# A nanobody against aspartate 1-decarboxylase

Target, aspartate 1-decarboxylase: MNISLLRTKIHRATVTGADLNYEGSVSICPDLIKASGLLMNERVDIYNCNNGARFSTYVIKGKKGEICLNGAAARHVQKGDLVIICSYCGLSMDEAKKHEPTVVFVNAKNKVTEKRKEDRKNNK

Starting nanobody: EVQLVESGGGLVQAGGSLRLSCAASGSVSSGDTLGWYRQAPGKQRVVVASIINDEHIYYSNSVKGRFTISRDNAKNTVYLQMNSLKPEDTAVYYCWLFTLDLRDYWGQGTQVTVSS

Computed backbone of the complex, before any changes:
Amino acid sequence: MNISLLRTKIHRATVTGADLNYEGSVSICPDLIKASGLLMNERVDIYNCNNGARFSTYVIKGKKGEICLNGAAARHVQKGDLVIICSYCGLSMDEAKKHEPTVVFVNAKNKVTEKRKEDRKNNK
Amino acid sequence: EVQLVESGGGLVQAGGSLRLSCAASGSVSSGDTLGWYRQAPGKQRVVVASIINDEHIYYSNSVKGRFTISRDNAKNTVYLQMNSLKPEDTAVYYCWLFTLDLRDYWGQGTQVTVSS
């Protein structure tokens, strides 16, 4: 049986822009891409902590400090909103017991303040 | 487990004011979102206002400038001051909690009716 687990999360990043004129995506600061291990074009689920919107899009490389929602995704945010950006993976029960998701914490300027791996397995 | 209890709804004439309050019981972090949704007859439930850690406040465009959200973290209570009420504000208002583990909690709702 395979289950879906958190692969990586950028926790409460600040939206820096919303651009309706681009193809649907999220532009993410290169430092956050590196810290989170997100891949170009990877599907992410985004949760807007301010207005409750929940949507999916894919990752593209942005500018330093940038979190910009593009295309249809731009309708779900305003500049200054706090968002959680999650990627999930499918794992077997055995893999899930060993899995440690990456969690990236940021400040209001989208600079990494803490990076850790969370242990989600049951005790052996 | 979190429970949300709303109060303050009622019938009011257009141009009037109401103050809604919602007390949250259980474990609520200052970093969790507290706020209000409303559902007008025959329409979908939509966000009205929210507040996170007293720093991040959201208002929908339809209520901006008329409604004020505030939060008392010591009491785990969120308030919605609704001024200059219009008939189109008539709805059931729901207290909303969105937690850091991505769960939604809802109150039972309180009716607000604005007569012309």

The site lay across several target strands and the loop from Cys49 to Asn51, with Arg12 and Arg54 nearby. The nanobody met it with all three complementarity-determining regions (CDRs) and two framework residues. Numbering runs sequentially along each chain rather than following an antibody scheme.

All structures and binding effects here came from computation, not experiment. Each round mutated the parent, the best nanobody up to that point, and was judged against it.

## Around the target's Cys49 loop

The first round tested S50N in CDR2, and predicted binding was greatly reduced. The nanobody's Ser50 had made a hydrogen bond to the backbone of target Asn50, and the mutant could not be placed reliably. Asparagine can also form hydrogen bonds, but it may have been too long for this spot.

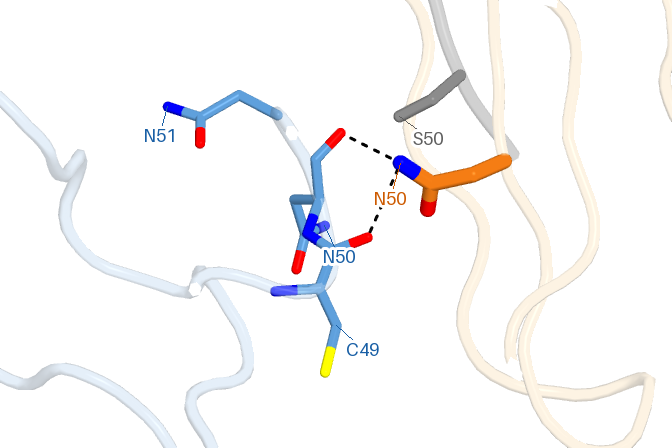
S50N beside target Cys49, Asn50 and Asn51, with the old side chain gray, the new one orange and target residues blue. Only one of the repeated predictions is pictured each time, with dashes for its possible hydrogen bonds; the text goes by what most predictions agree on, which may be fewer bonds.

Pairing G31A in CDR1 with F98Y in CDR3 reduced predicted binding. Gly31 had formed a backbone hydrogen bond to target Arg12, while Phe98 lay against target Cys49 and Arg54. The mutant's position was uncertain, and the effects of the added methyl and hydroxyl groups could not be separated.

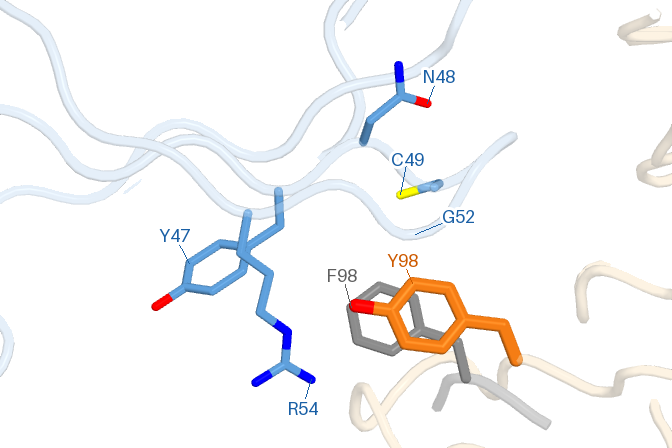
F98Y near target Tyr47, Cys49, Gly52 and Arg54.

With I52L in CDR2, predicted affinity fell sharply. Ile52 had rested against target Cys49, and the leucine variant had no dependable binding mode. Because the two residues are equal in size and similarly hydrophobic, shape was the likely cause: isoleucine branches one carbon nearer the backbone.

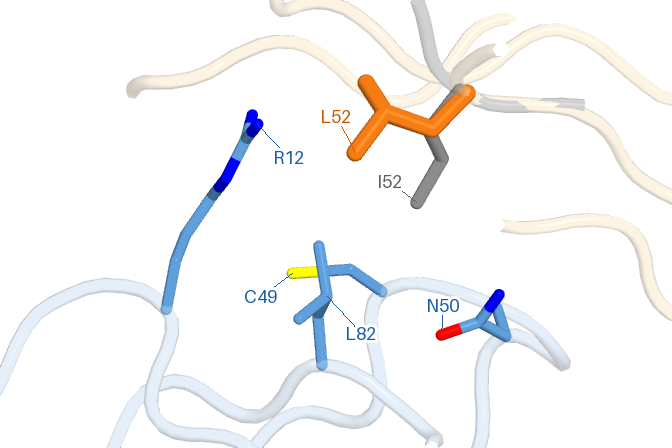
I52L, laid onto the parent's pose, near target Arg12, Cys49, Asn50 and Leu82.

The CDR3 mutations L102V and D104G together greatly reduced predicted binding. Leu102 had touched target Tyr47, and Asp104 had formed a salt bridge with target Arg54. The pair shortened a hydrophobic side chain and removed a charge, and no clear complex emerged. Either change could have been responsible, and the starting nanobody remained the parent.

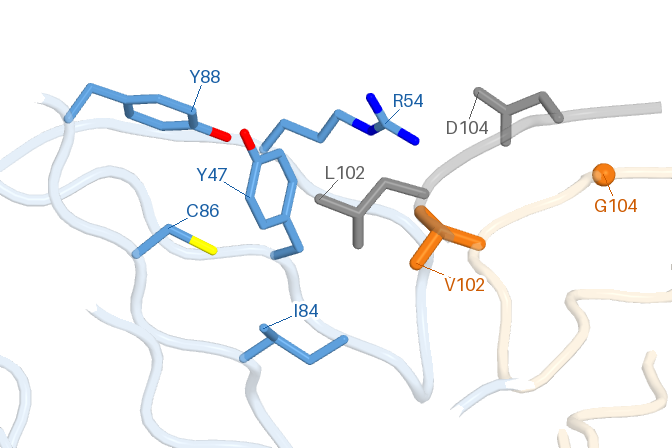
L102V and D104G near target Tyr47, Arg54 and Ile84.

## From Asp81 to Arg54 and Arg12

The next round introduced Y58R in CDR2, and predicted binding was improved. Tyr58 had lain against target Asn50 and Asn51. Arginine kept the Asn50 contact, reached Gly80, hydrogen-bonded to the Lys79 backbone and formed a salt bridge with Asp81. A long, positive side chain appeared to suit this patch of backbone and negative charge.

Elsewhere, the nanobody's Ser50 gained another hydrogen bond and closer contact with target Asn50, and the Leu102 backbone bonded to target Arg54. This variant became the parent.

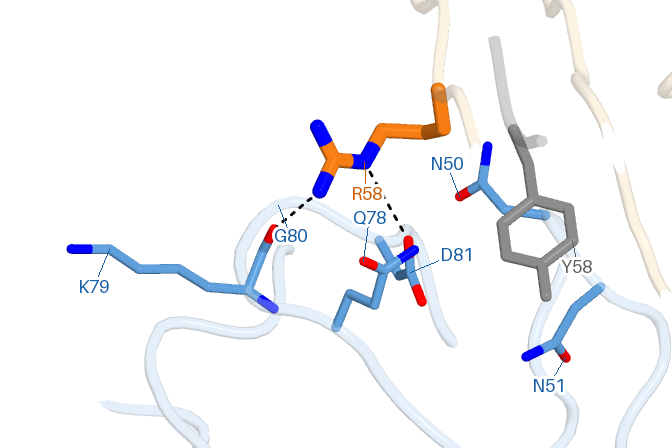
Y58R among target Asn50, Lys79, Gly80 and Asp81.

Predicted affinity fell with D104W. Tryptophan touched target Gly52 but gave up the salt bridge to Arg54. The nanobody's Trp96 also lost its own contact with that glycine, and the Leu102 backbone bond disappeared. The bulky ring seemed to disturb its neighbours without making up for the charge.

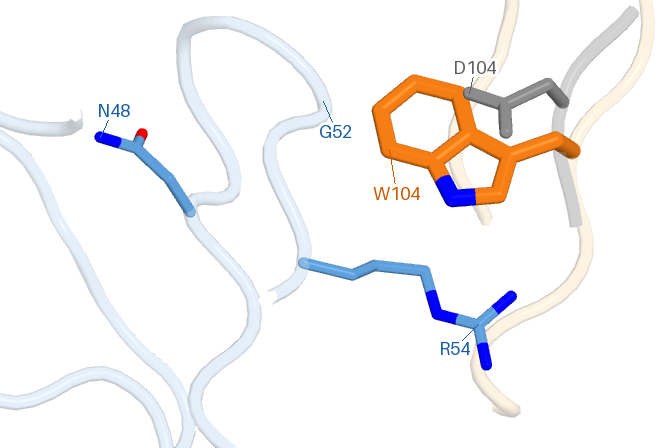
D104W near target Asn48, Gly52 and Arg54.

G31Y left predicted binding essentially unchanged. The hydrogen bond to target Arg12 survived, as a backbone interaction can when the side chain is replaced, and the ring reached target Lys124. There was evidently room for an aromatic residue, but the mutation was not kept.

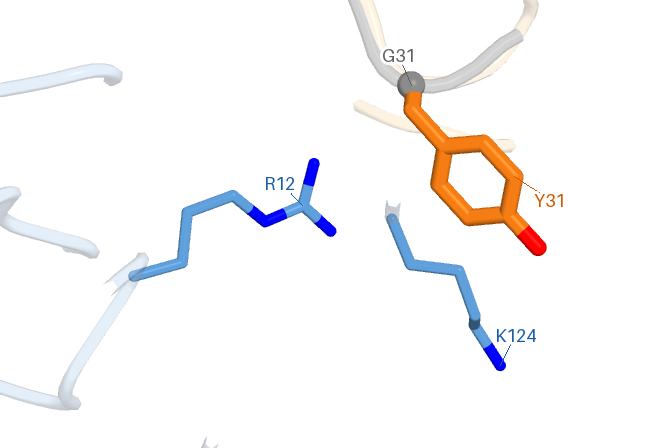
G31Y beside target Arg12 and Lys124.

After L100H in CDR3, predicted binding was again about unchanged. Leu100 had only grazed target His11 and Arg12, and histidine made similarly faint contact with Lys9 and His11. This position probably contributed too little for polarity to matter, and leucine stayed.

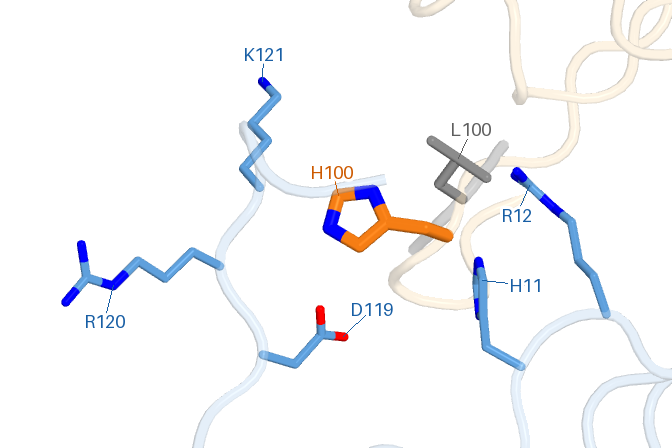
L100H near target His11, Arg12 and Arg120.

## CDR1 and CDR2 near Arg12

Combining I52L with Y59W in CDR2 caused a large fall in predicted affinity. In this parent, Ile52 only brushed target Arg12, Cys49, Asn50 and Leu82, and Tyr59 lightly met target Gln78. The mutant could not be positioned with confidence. I52L alone had already done comparable harm, so little could be learned about Trp59.

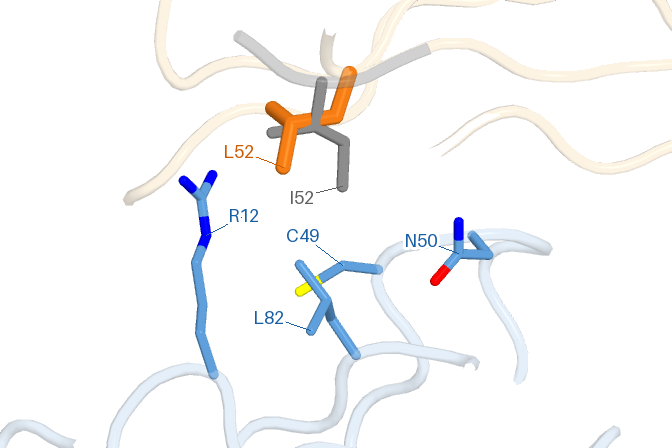
I52L near target Arg12, Cys49, Asn50 and Leu82.

Predicted binding was greatly reduced by T33I in CDR1 together with N53Y in CDR2. Thr33 had hydrogen-bonded to the backbone of target Cys49, whereas Asn53 made only marginal contact with target Arg12. The resulting complex was poorly defined. Isoleucine lacks threonine's hydroxyl, which offered a plausible explanation, although the larger Tyr53 may also have interfered.

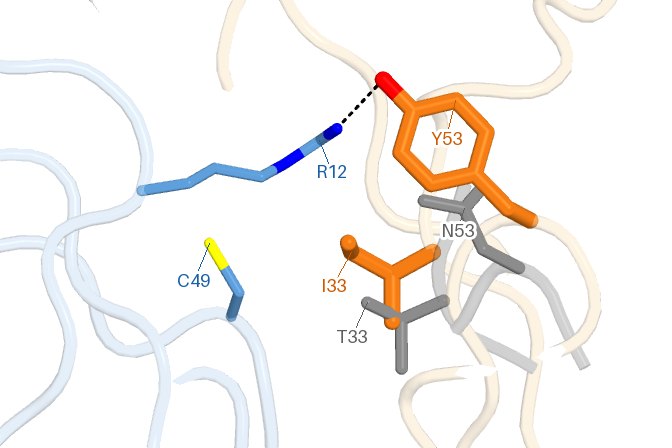
T33I and N53Y near target Arg12 and Cys49.

## CDR3 and the CDR2 flank

F98V lowered predicted affinity. Phe98 had covered target Cys49, but valine made no lasting contact with the target, and the nanobody's His56 also lost touch with target Asp81. Valine was probably too short to span the gap.

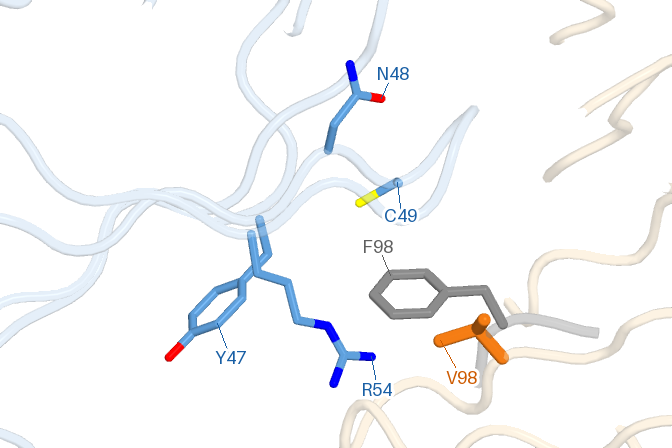
F98V near target Tyr47, Cys49 and Arg54.

With F98M, predicted binding was roughly unchanged. Methionine preserved the contact with target Cys49, suggesting that a long hydrophobic side chain could stand in for the ring. The parent kept Phe98.

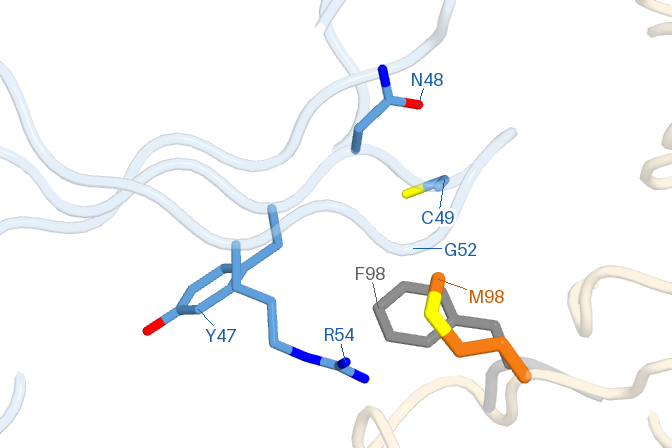
F98M near target Tyr47, Cys49, Gly52 and Arg54.

One round paired the reversion R58Y with D104Q, and predicted affinity fell steeply. The mutations removed the charges that had formed salt bridges to target Asp81 and Arg54, and no convincing binding mode remained. Tyr58 had been tolerated in the starting nanobody, so the loss at position 104 probably contributed, though D104Q was never tested alone.

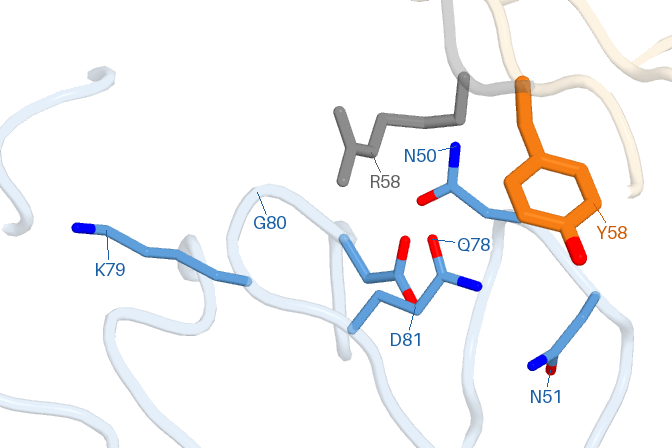
R58Y among target Asn50, Lys79, Gly80 and Asp81.

L102F improved predicted binding. Leucine had touched target Tyr47, and phenylalanine extended that contact to Ile84, although the backbone hydrogen bond to Arg54 was lost. The nanobody's Phe98 also gained contact with target Gly52. The broader ring probably covered this hydrophobic strand surface more fully, and the variant became the parent.

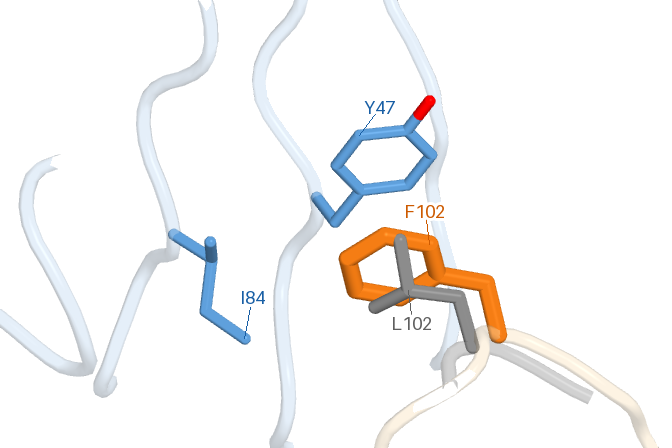
L102F against target Tyr47 and Ile84.

## Cys49 and the surrounding surface

For I52M, predicted binding was greatly reduced. Ile52 had again lain against target Cys49, and the methionine variant had no trustworthy placement. So modest a contact did not explain the size of the effect. Like leucine, methionine lacks a branch next to the backbone, which may have helped hold CDR2 in shape.

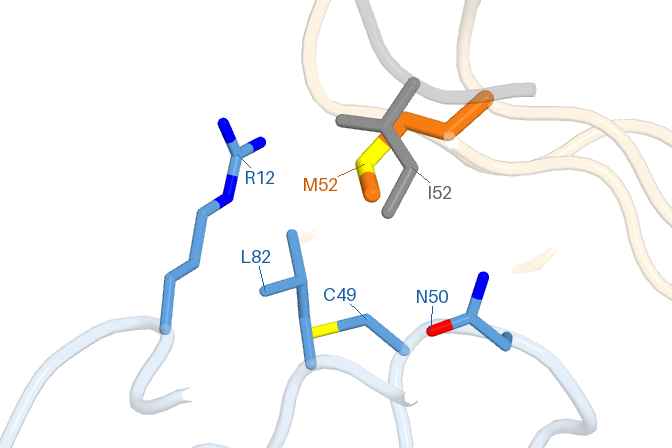
I52M near target Arg12, Cys49, Asn50 and Leu82.

When G31F and F98W were introduced together, predicted affinity rose. Phe31 retained glycine's backbone hydrogen bond to target Arg12 and laid its ring against Arg12, Asn123 and Lys124. Trp98 kept phenylalanine's contacts with target Cys49 and Gly52 and added Tyr47. The Tyr59 backbone also gained a hydrogen bond to target Gln78.

Both rings covered more of the target, but neither was tested alone, so the credit belonged to the pair. Both were carried into the new parent.

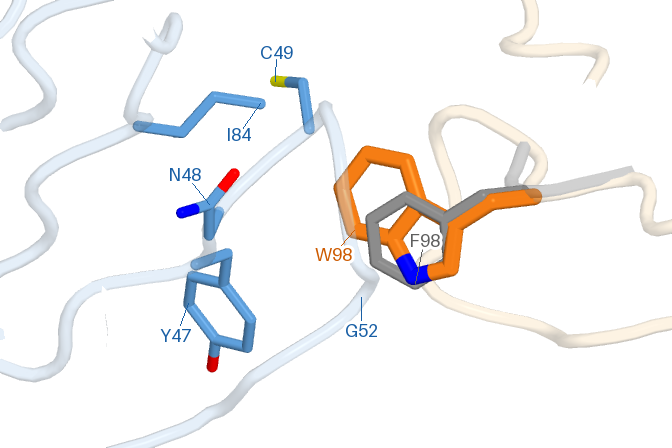
F98W near target Tyr47, Cys49, Gly52 and Ile84.

R58W brought a large fall in predicted affinity. Arg58 had touched target Asn50 and Gly80 and bonded to Lys79 and Asp81, whereas the mutant could not be reliably located on the target. Tryptophan could not supply the salt bridge and, being larger than the original tyrosine, may also have crowded the site. Arginine was retained.

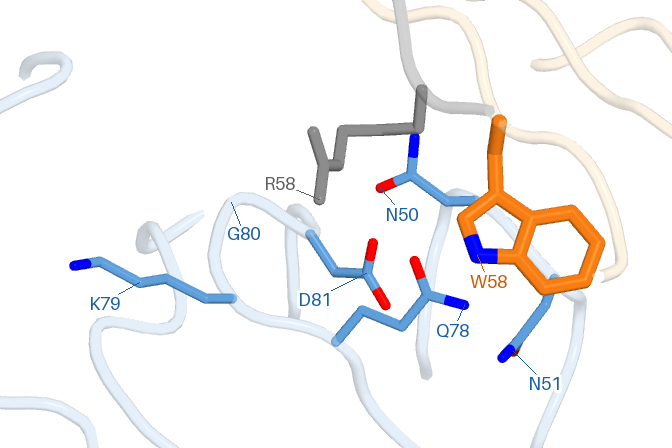
R58W among target Asn50, Lys79, Gly80 and Asp81.

## What the target favored

The best nanobody carried G31F, Y58R, F98W and L102F. Its predicted binding was greatly improved over the start, and its interface was modelled with confidence.

Final nanobody: EVQLVESGGGLVQAGGSLRLSCAASGSVSSFDTLGWYRQAPGKQRVVVASIINDEHIRYSNSVKGRFTISRDNAKNTVYLQMNSLKPEDTAVYYCWLWTLDFRDYWGQGTQVTVSS

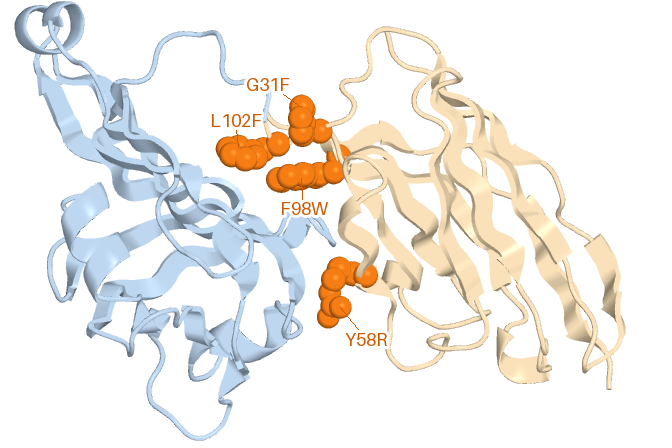
The final complex, with the target pale blue, the nanobody pale orange and side chains that differ from the start as orange spheres.

The predictions favored polar groups matched to the backbone of the target's Cys49 to Asn51 loop, supplied by nanobody Thr33, Ser50 and framework Tyr37. The nanobody's Val47, His56 and Trp96 also met this loop, though they and Tyr37 were never varied. Beside it, position 58 was best served by arginine, reaching target Asp81 and the Lys79 backbone.

Large hydrophobic side chains suited the target surface around Tyr47, Cys49 and Ile84: phenylalanine at nanobody position 102, and a long or aromatic residue at 98. Position 31 accepted a ring while keeping its backbone bond to target Arg12, although Phe31 showed a benefit only in company with Trp98.

The predictions argued against asparagine at nanobody position 50, leucine or methionine in place of Ile52, a short side chain at 98 and tryptophan at 58. They also favored keeping Asp104, since every variant that replaced it fared worse, even though its salt bridge to target Arg54 was not among the final complex's main contacts.